Biochemist: The target is a DUF6221 family protein from Micrococcales: MTLTDFLLARIAEDQASALEVREHGAWWVEAYDDYDGRSPELVEYFVVAPPPAPGVPRDDQGDPDDPRHVTSVQGDPALAAALARWSPARVLAECEAKRRIVESARRLGSRDGVTPEELLGNLALPYADHPDYDETWRT

The starting antibody Fv, numbered sequentially along each chain, is: VH: EVQLQQSGGELAKPGASVKMSCKSSGYKSKYYLFHWAKQAAGAGLEWIGYIFPDRGRIAYNAAFKGKATLAADKSSSTAYMAAAALTSEDSAVYYCARRSLGYSSYWGQGTTLTVSS VL: DVLMTQAPLTLPVSLGDQASISCRSSQALDNFYIPNNLEWYLQKPGQSPALLIYKGHYLYSGVPDRFSGSGSGTDFTLKISRVEAEDLGVYYCFQPGHRPPTFGGGTKLEIK

Folding the sequences together gives this model.
Amino acid sequence: MTLTDFLLARIAEDQASALEVREHGAWWVEAYDDYDGRSPELVEYFVVAPPPAPGVPRDDQGDPDDPRHVTSVQGDPALAAALARWSPARVLAECEAKRRIVESARRLGSRDGVTPEELLGNLALPYADHPDYDETWRT
Amino acid sequence: EVQLQQSGGELAKPGASVKMSCKSSGYKSKYYLFHWAKQAAGAGLEWIGYIFPDRGRIAYNAAFKGKATLAADKSSSTAYMAAAALTSEDSAVYYCARRSLGYSSYWGQGTTLTVSS
Amino acid sequence: DVLMTQAPLTLPVSLGDQASISCRSSQALDNFYIPNNLEWYLQKPGQSPALLIYKGHYLYSGVPDRFSGSGSGTDFTLKISRVEAEDLGVYYCFQPGHRPPTFGGGTKLEIK
């Protein structure tokens, strides 16, 4: 398997996974304050997505104009924020950027001591735990 | 289609109490709350408080503590606001709004409270 | 309490004009967990408030794309690219994140 073939396969897997999620939009966090004075570690943090596009049905019986509940995190706003930050929309944007970098590297060839293989090898580092990863791609 | 139907206008004497209602119909979400706002004649909007029935939570603006009392009946999807010890300063339109996770999609038509002198 | 200051208080326009309404908060309305936590509402004459924009820049369902929101931190702006008669009324910004939640004082969009 070539480094290029490996990268395109991993990007396609990431894209397919992100496209299967019903809430393809950006995610955010909501919190409801507890006016009874309880500490922040007891606060429920909701990871939330925008409503589906017009005409796209929901899988719940919720209002078509209401946000969707993705998940909840109790007492851990940093975890909630991390989950919201890496929404399917962000993954799709990352996949598009990676794909464009792969295509650019193929066109440019070797220039001034930086090879397409070196650039693509760096791009492959997030996938180094994959069984088909070749340790010789590490630069 | 979600609708919020508020109870009819109220005329009250100073020192009395009133209880107004806000009934939600249409689609339901298990993660919504009712909040209430006051708008005196010629004035802007002032947040009163909210009730989150699914979590058993109620919160008030400090300015309305002791004045307003919020309640809800989950089985009928109805929220209530009572106001006590009325004065002419309590004369206003009172709105309820249904707030899902993130914003207030639906507002009731308002209940006009008039406190006579 | 977070003070929400809107400008101008009254905005006279001709139909078809561009309009711009500002909202400034006394504290930042974004944080690491809840970005751009500001909403815009329109109250047309004799009606209840209606949601236009949430999280500073997302249009609510059914709101025409001549409306846009921008800003972050303490400074937010609502723009209308071409004012129509149905856009007239009082615009309120609202912050739900700091306790108590607070409204801006309103901006009345009216015909010259």
């Amino acid at each position: 398997m070539t480094l290029t073939d490996f990268l395109l396969a991993r990007i396609a897997e990431d894209q397919a996974s992100a496209l299967e999620v019903r809430e393809h939009g950006a995610w955010w966090v909501e919190a409801y304050d507890d006016y009874d004075g309880r500490s922040p570690e007891l606060v429920e943090y909701f990871v939330v997505a925008p409503p589906p596009a017009p005409g796209v049905p929901r899988d719940d019986q919720g209002d078509p104009d209401d946000p969707r509940h993705v998940t909840s995190v109790q007492g851990d706003p940093a975890l909630a924020a991390a989950l919201a930050r890496w929404s399917p929309a962000r993954v799709l944007a990352e996949c598009e950027a990676k794909r464009r970098i792969v295509e650019s590297a193929r066109r440019l060839g070797s220039r001034d001591g930086v090879t397409p293989e070196e650039l693509l090898g760096n791009l492959a580092l997030p996938y180094a735990d994959h069984p088909d990863y070749d340790e010789t791609w590490r630069t | 289609e979600v609708q919020l139907q508020q109870s009819g206008g109220e005329l009250a004497k100073p020192g009395a109490s009133v209880k107004m209602s806000c009934k939600s119909s249409g689609y339901k979400s298990k993660y919504y709350l009712f909040h209430w706002a006051k708008q005196a004649a010629g004035a802007g909007l002032e947040w009163i408080g909210y009730i989150f029935p699914d979590r058993g939570r109620i919160a008030y603006n400090a300015a309305f503590k002791g004045k307003a009392t919020l309640a809800a009946d989950k089985s009928s999807s109805t929220a209530y606001m009572a106001a006590a010890a009325l004065t002419s300063e309590d004369s206003a339109v009172y709105y309820c709004a249904r707030r899902s996770l993130g914003y207030s999609s639906y507002w009731g038509q308002g209940t006009t409270l008039t406190v006579s002198s | 309490d977070v003070l929400m200051t809107q400008a101008p208080l009254t905005l006279p326009v001709s139909l078809g004009d561009q309009a711009s309404i500002s909202c400034r908060s006394s504290q930042a309305l974004d944080n690491f967990y809840i970005p751009n936590n500001l909403e815009w509402y329109l109250q047309k004459p004799g009606q209840s408030p209606a949601l236009l924009i949430y999280k500073g820049h997302y249009l609510y369902s059914g709101v025409p794309d001549r409306f846009s929101g921008s800003g972050s931190g303490t400074d937010f702006t609502l723009k209308i690219s071409r004012v129509e008669a149905e856009d007239l009324g009082v615009y309120y910004c609202f912050q739900p994140g700091h306790r108590p939640p607070t409204f801006g004082g309103g901006t009345k969009l009216e015909i010259k």

Structural biologist: All structures here are computed rather than measured, as is each verdict on whether a change strengthens, weakens or maintains binding.

Biochemist: What happens with heavy Tyr31 to Arg plus heavy Ser100 to Pro?

Structural biologist: The variant underperforms in silico. In the parent sequence, Tyr31 lies against target Phe46 and His69, while Ser100 hydrogen-bonds to target Asp66. Arginine lacks the aromatic ring and proline the hydroxyl, so either could be responsible, but the variant has no reliable pose to inspect.

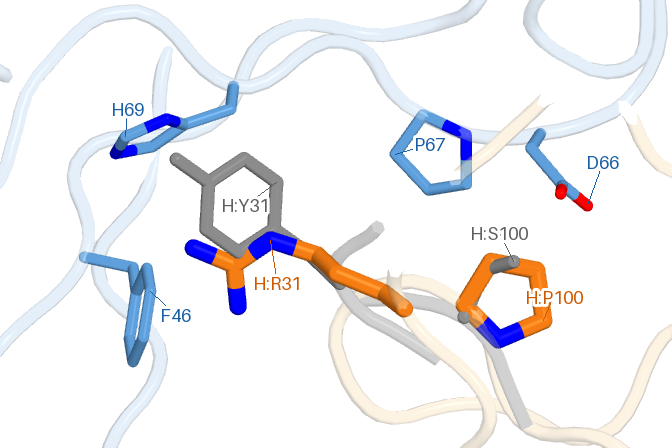
Heavy Tyr31 to Arg and Ser100 to Pro, overlaid on the parent pose near target Phe46, Asp66 and His69, with old side chains gray, new ones orange and target residues blue. Dashes in these pictures mark polar contacts in a single prediction; the description keeps to bonds found in a majority of the models.

Biochemist: And heavy Tyr27 to His?

Structural biologist: The calculation favors it, and it becomes the parent sequence. Tyrosine rests on target Gly62, Asp63 and Pro64, whereas histidine only grazes Asp63. Heavy Tyr106 loses its hold on Asp63, but the backbones of heavy Lys28 and Ser29 now hydrogen-bond to it, and Ser29 also bonds to target Asp66. The smaller ring may let CDR-H1 settle against this acidic loop.

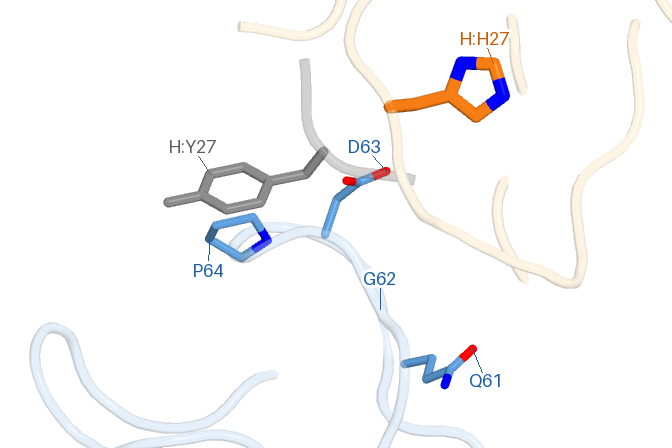
Heavy Tyr27 to His beside target Gln61, Gly62, Asp63 and Pro64.

Biochemist: How about light Ile34 to Leu with light Tyr60 to Phe?

Structural biologist: They perform about the same in silico, so the parent sequence stays. Leucine sits more fully against target Val29, and phenylalanine meets target Asp65 as tyrosine does, suggesting the hydroxyl is dispensable. Contacts gained with target Asp34 and Tyr35 come with the loss of heavy Ser29's bond to Asp66.

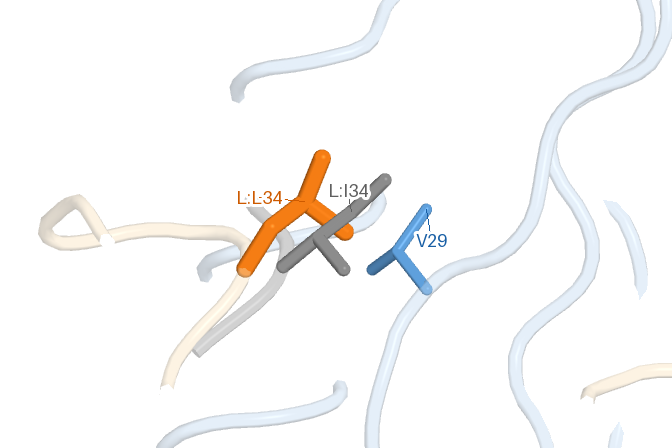
Light Ile34 to Leu next to target Val29.

Biochemist: What does heavy Leu101 to Val do?

Structural biologist: It is less likely to bind, by the model. Leucine nestles among target Tyr32, Phe46, Val48 and His69, a largely hydrophobic patch. No dependable pose emerges with valine, which is shorter, branches near the backbone and probably cannot fill that space.

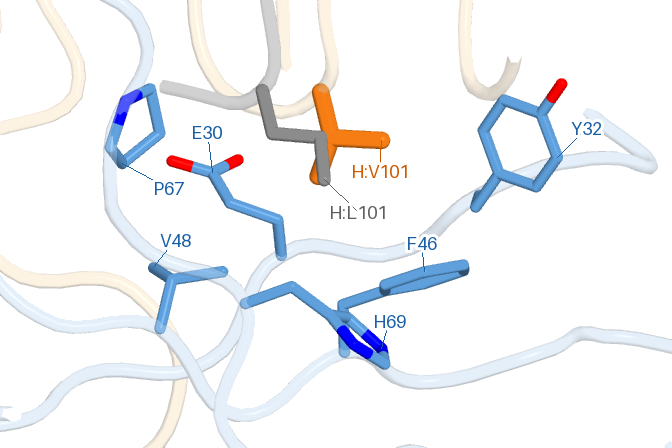
Heavy Leu101 to Val among target Tyr32, Phe46, Val48 and His69.

Biochemist: And heavy Gly26 to Met?

Structural biologist: The calculation is indifferent, and glycine stays. It only brushes target Asp63, and methionine makes no lasting contact, so this position appears peripheral.

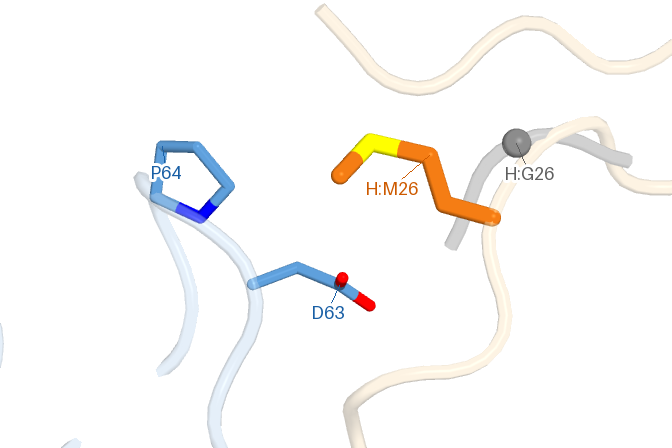
Heavy Gly26 to Met near target Asp63 and Pro64.

Biochemist: What about heavy Phe52 to Tyr, Arg57 to Trp and Ser105 to Pro together?

Structural biologist: This variant outperforms the parent sequence in silico and replaces it. Arg57 in CDR-H2 touches target Asp33, while tryptophan spreads across Tyr32, Asp33, Asp34, Leu42, Val43 and Glu44. Tyr52 keeps target Tyr32 but loses Phe46, and position 105 remains marginal. New hydrogen bonds form to target residues 32 to 34, though heavy Ser29's bond to Asp66 goes. The broad indole is a plausible contributor, but this variant cannot separate the changes.

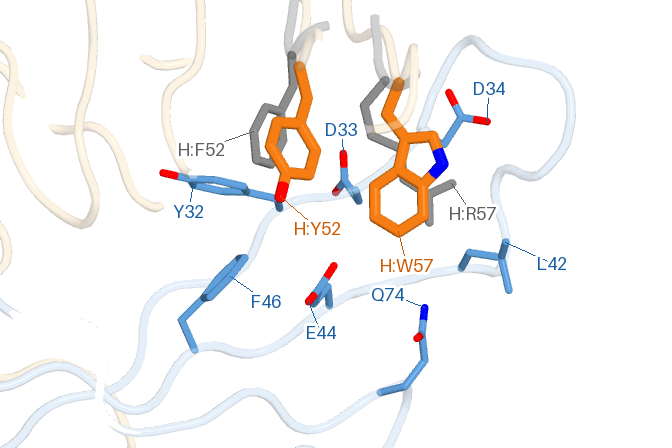
Heavy Arg57 to Trp and Phe52 to Tyr with target Tyr32, Asp33, Asp34, Leu42, Glu44 and Phe46.

Biochemist: Where do heavy Arg99 to Ser and Pro105 to Asn lead?

Structural biologist: To a variant more likely to bind, by the model, so both carry forward. Arg99 in CDR-H3 hardly reaches target Tyr32, and serine makes no stable contact. Pro105 skims target Asp66, whereas asparagine hydrogen-bonds to it and to the Asp65 backbone, as suits an amide facing an acidic loop. Heavy Ser100 gives up its bond to Asp66, while light Phe32 gains target Val29, Tyr45 and Pro77. Neither change can take sole credit.

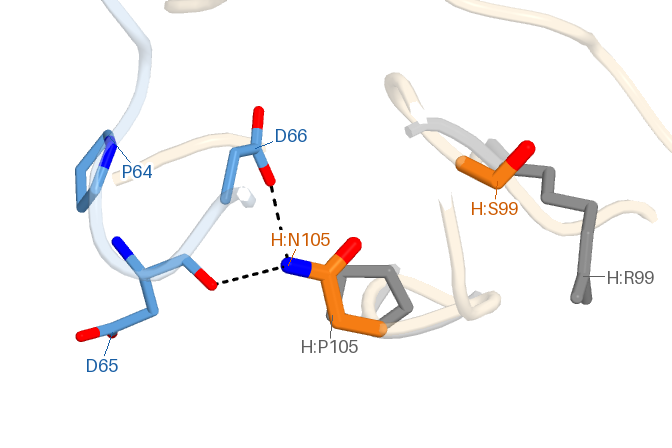
Heavy Pro105 to Asn and Arg99 to Ser near target Pro64, Asp65 and Asp66.

Biochemist: How do heavy Gly102 to Asn and Tyr106 to Leu fare?

Structural biologist: The calculation strongly disfavors them. Gly102 lies lightly against target Glu30 and Pro67, and asparagine presses on Trp28 and Pro67. Leucine cannot keep Tyr106's hydrogen bond to the target Pro64 backbone. Despite some gains elsewhere, heavy Ile58 and Tyr60 lose backbone bonds to target Asp34 and Asp36. Crowding at 102, the lost tyrosine, or both may be shifting the fit.

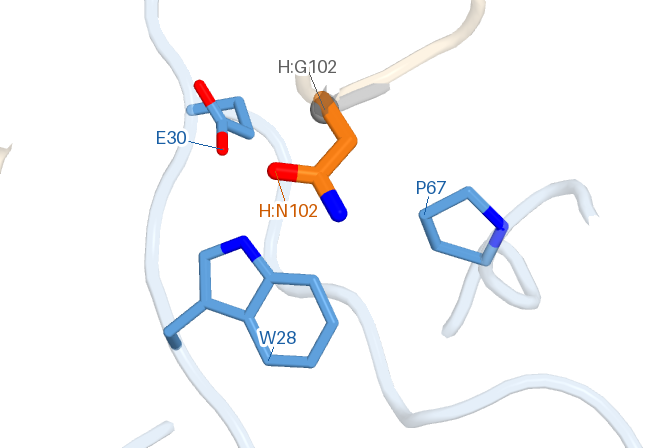
Heavy Gly102 to Asn beside target Trp28, Glu30 and Pro67.

Biochemist: Take heavy Tyr50 to Lys, Trp57 to Glu and Leu101 to Val.

Structural biologist: That variant is far less likely to bind, by the model, and has no trustworthy pose. The changes remove Tyr50's hydrogen bonds to target Asp33, replace the indole with a negative charge near target Asp33, Asp34 and Glu44, and repeat the valine that is disfavored alone. Their separate costs are unknown.

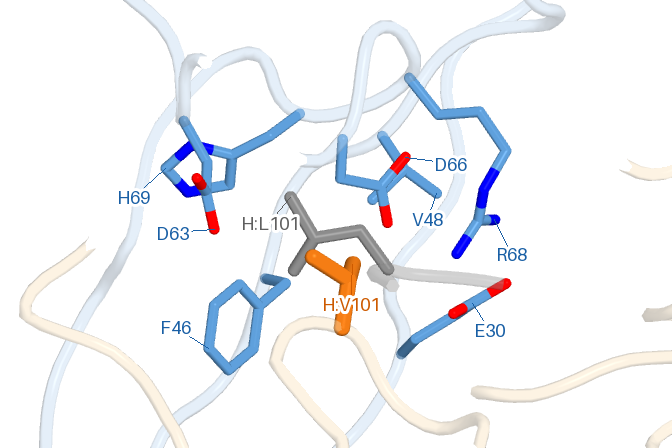
Heavy Leu101 to Val with target Phe46, Val48 and His69 among the residues drawn.

Biochemist: And heavy Tyr31 to Phe with heavy Tyr103 to Trp?

Structural biologist: The pair underperforms in silico. Phe31 keeps target Phe46 and His69, but this position's backbone bond to target Tyr32 disappears. Trp103 retains target Pro67 and adds Trp28 and Pro51, yet lacks Tyr103's hydrogen bond to the Asp65 backbone. Light Phe32 also leaves Val29, Tyr45 and Pro77. The added packing apparently does not repay these losses.

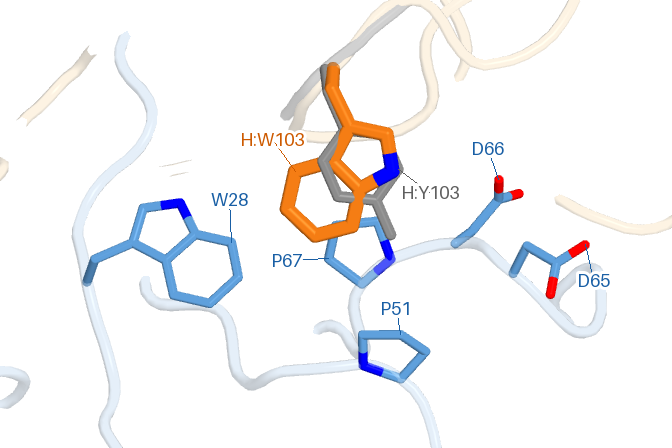
Heavy Tyr103 to Trp amid target Trp28, Pro51, Asp65 and Pro67.

Biochemist: What comes of heavy Arg55 to Leu plus heavy Tyr103 to Phe?

Structural biologist: They underperform by a wide margin in silico. Leucine cannot form Arg55's salt bridge with target Glu44, and phenylalanine has no hydroxyl to offer the target Asp65 backbone. Either loss could matter, though without a credible pose that is inference from the parent sequence.

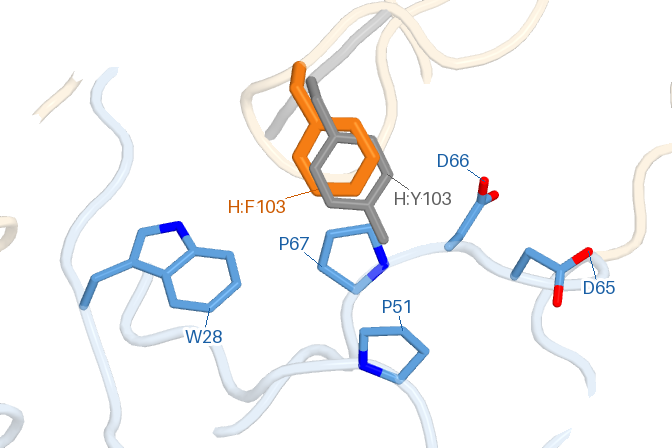
Heavy Tyr103 to Phe, overlaid on the parent pose near target Asp65, Asp66 and Pro67.

Biochemist: How about heavy Gly102 to Ser with light Ile34 to Pro?

Structural biologist: The calculation disfavors this variant. Unlike glycine, serine hydrogen-bonds to target Trp28 and Glu30, and its backbone bonds to Tyr32. Proline touches Trp28 just as isoleucine does. However, heavy Tyr31 loses target Tyr32 and Phe46, and heavy Tyr50 loses a bond to Asp33. The new bonds may come at the expense of established ones, though proline could also be responsible.

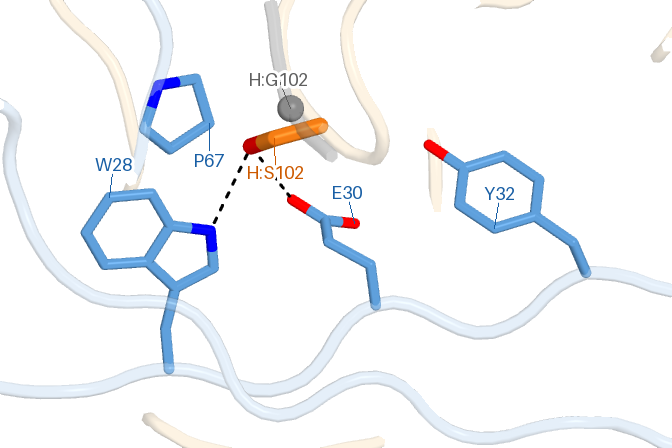
Heavy Gly102 to Ser with target Trp28, Glu30, Tyr32 and Pro67.

Biochemist: And heavy Asn105 to Phe with light Tyr60 to Leu?

Structural biologist: By the model, binding is less likely. Phenylalanine forfeits asparagine's hydrogen bonds to target Asp65 and Asp66 and finds no steady partner, while light Leu60 still meets Asp65. Light Phe32 again loses Val29, Tyr45 and Pro77. I suspect the missing amide, but the changes are not separated.

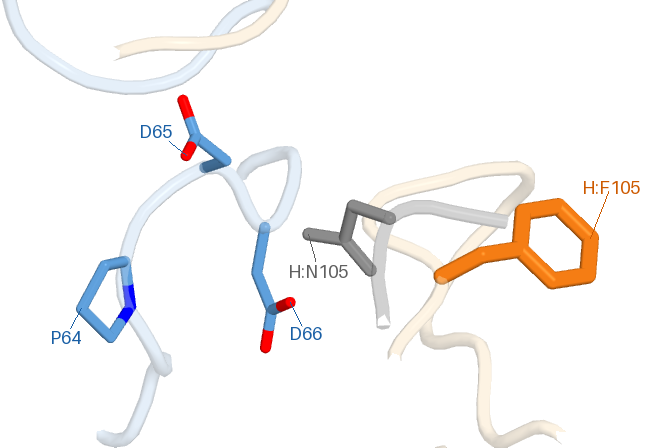
Heavy Asn105 to Phe near target Pro64, Asp65 and Asp66.

Biochemist: What about heavy Gly102 to Asp alone?

Structural biologist: It is heavily disfavored by the calculation. Aspartate hydrogen-bonds to target Trp28 and packs against Pro67, but puts a negative charge beside Glu30. Heavy Ile58 and Tyr60 lose backbone bonds along target Asp34 to Asp36. Repulsion probably contributes, yet the neutral asparagine and serine variants also fall behind, so the site may simply have little room for a side chain.

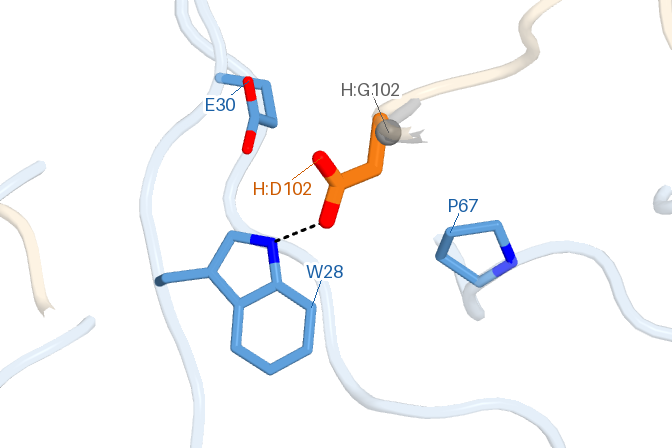
Heavy Gly102 to Asp beside target Trp28, Glu30 and Pro67.

Biochemist: And heavy Trp57 back to Arg?

Structural biologist: The reversal underperforms in silico. Arginine touches target Asp33 and hydrogen-bonds to the Leu42 backbone, but gives up the rest of tryptophan's footprint and forms no salt bridge. Heavy Tyr31, Tyr50 and Ile58 also lose hydrogen bonds. This isolates tryptophan's value: broad packing seems to suit this surface better than positive charge, despite the acids nearby.

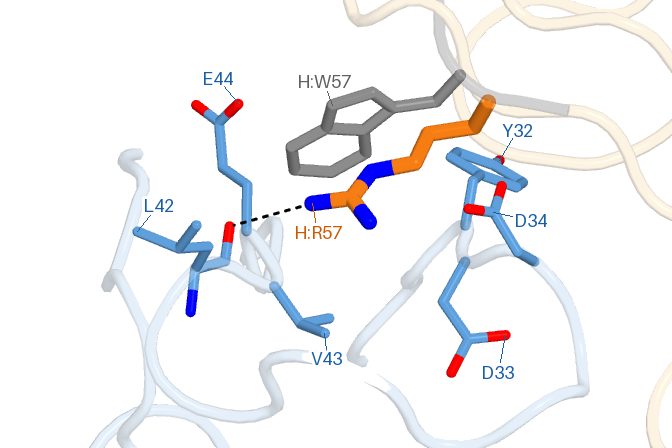
Heavy Trp57 to Arg against target Tyr32, Asp33, Asp34, Leu42, Val43 and Glu44.

Biochemist: Which design is best overall?

Structural biologist: The one with heavy His27, Tyr52, Trp57, Ser99 and Asn105 and the original light chain. It far outperforms the start in silico, with a confidently predicted interface: VH: EVQLQQSGGELAKPGASVKMSCKSSGHKSKYYLFHWAKQAAGAGLEWIGYIYPDRGWIAYNAAFKGKATLAADKSSSTAYMAAAALTSEDSAVYYCARSSLGYSNYWGQGTTLTVSS VL: DVLMTQAPLTLPVSLGDQASISCRSSQALDNFYIPNNLEWYLQKPGQSPALLIYKGHYLYSGVPDRFSGSGSGTDFTLKISRVEAEDLGVYYCFQPGHRPPTFGGGTKLEIK

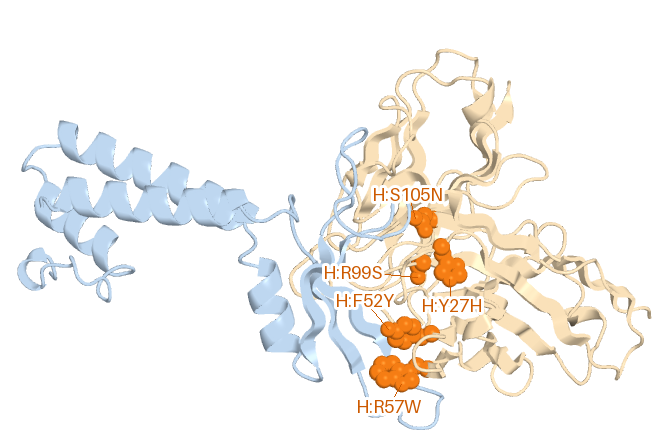
The final complex, with the target pale blue, the binder pale orange and side chains that differ from the start as orange spheres.

Biochemist: So what does this target want from a binder?

Structural biologist: The predictions favor hydrophobic packing around its strands and polar partners for its acidic loops. Single changes support leucine at heavy 101 against target Tyr32, Phe46, Val48 and His69, tryptophan at heavy 57, glycine at heavy 102, and histidine over tyrosine at heavy 27.

Less directly, they favor hydrogen bonding from heavy Tyr50 to target Asp33 and from heavy Tyr103 and Asn105 to the Asp65 and Asp66 stretch, along with heavy Tyr31 against Phe46 and heavy Arg55 paired with Glu44. The modelled interface also has salt bridges from heavy Arg98 to target Asp63 and Asp66, heavy Lys65 to Asp36, light Lys55 to Glu30 and light Arg99 to Asp33, none probed by a change.

The predictions argue against shortening heavy Leu101, adding a side chain at heavy 102, placing acids near the target's carboxylates, and trading hydrogen-bonding groups for hydrophobic bulk along its acidic loop.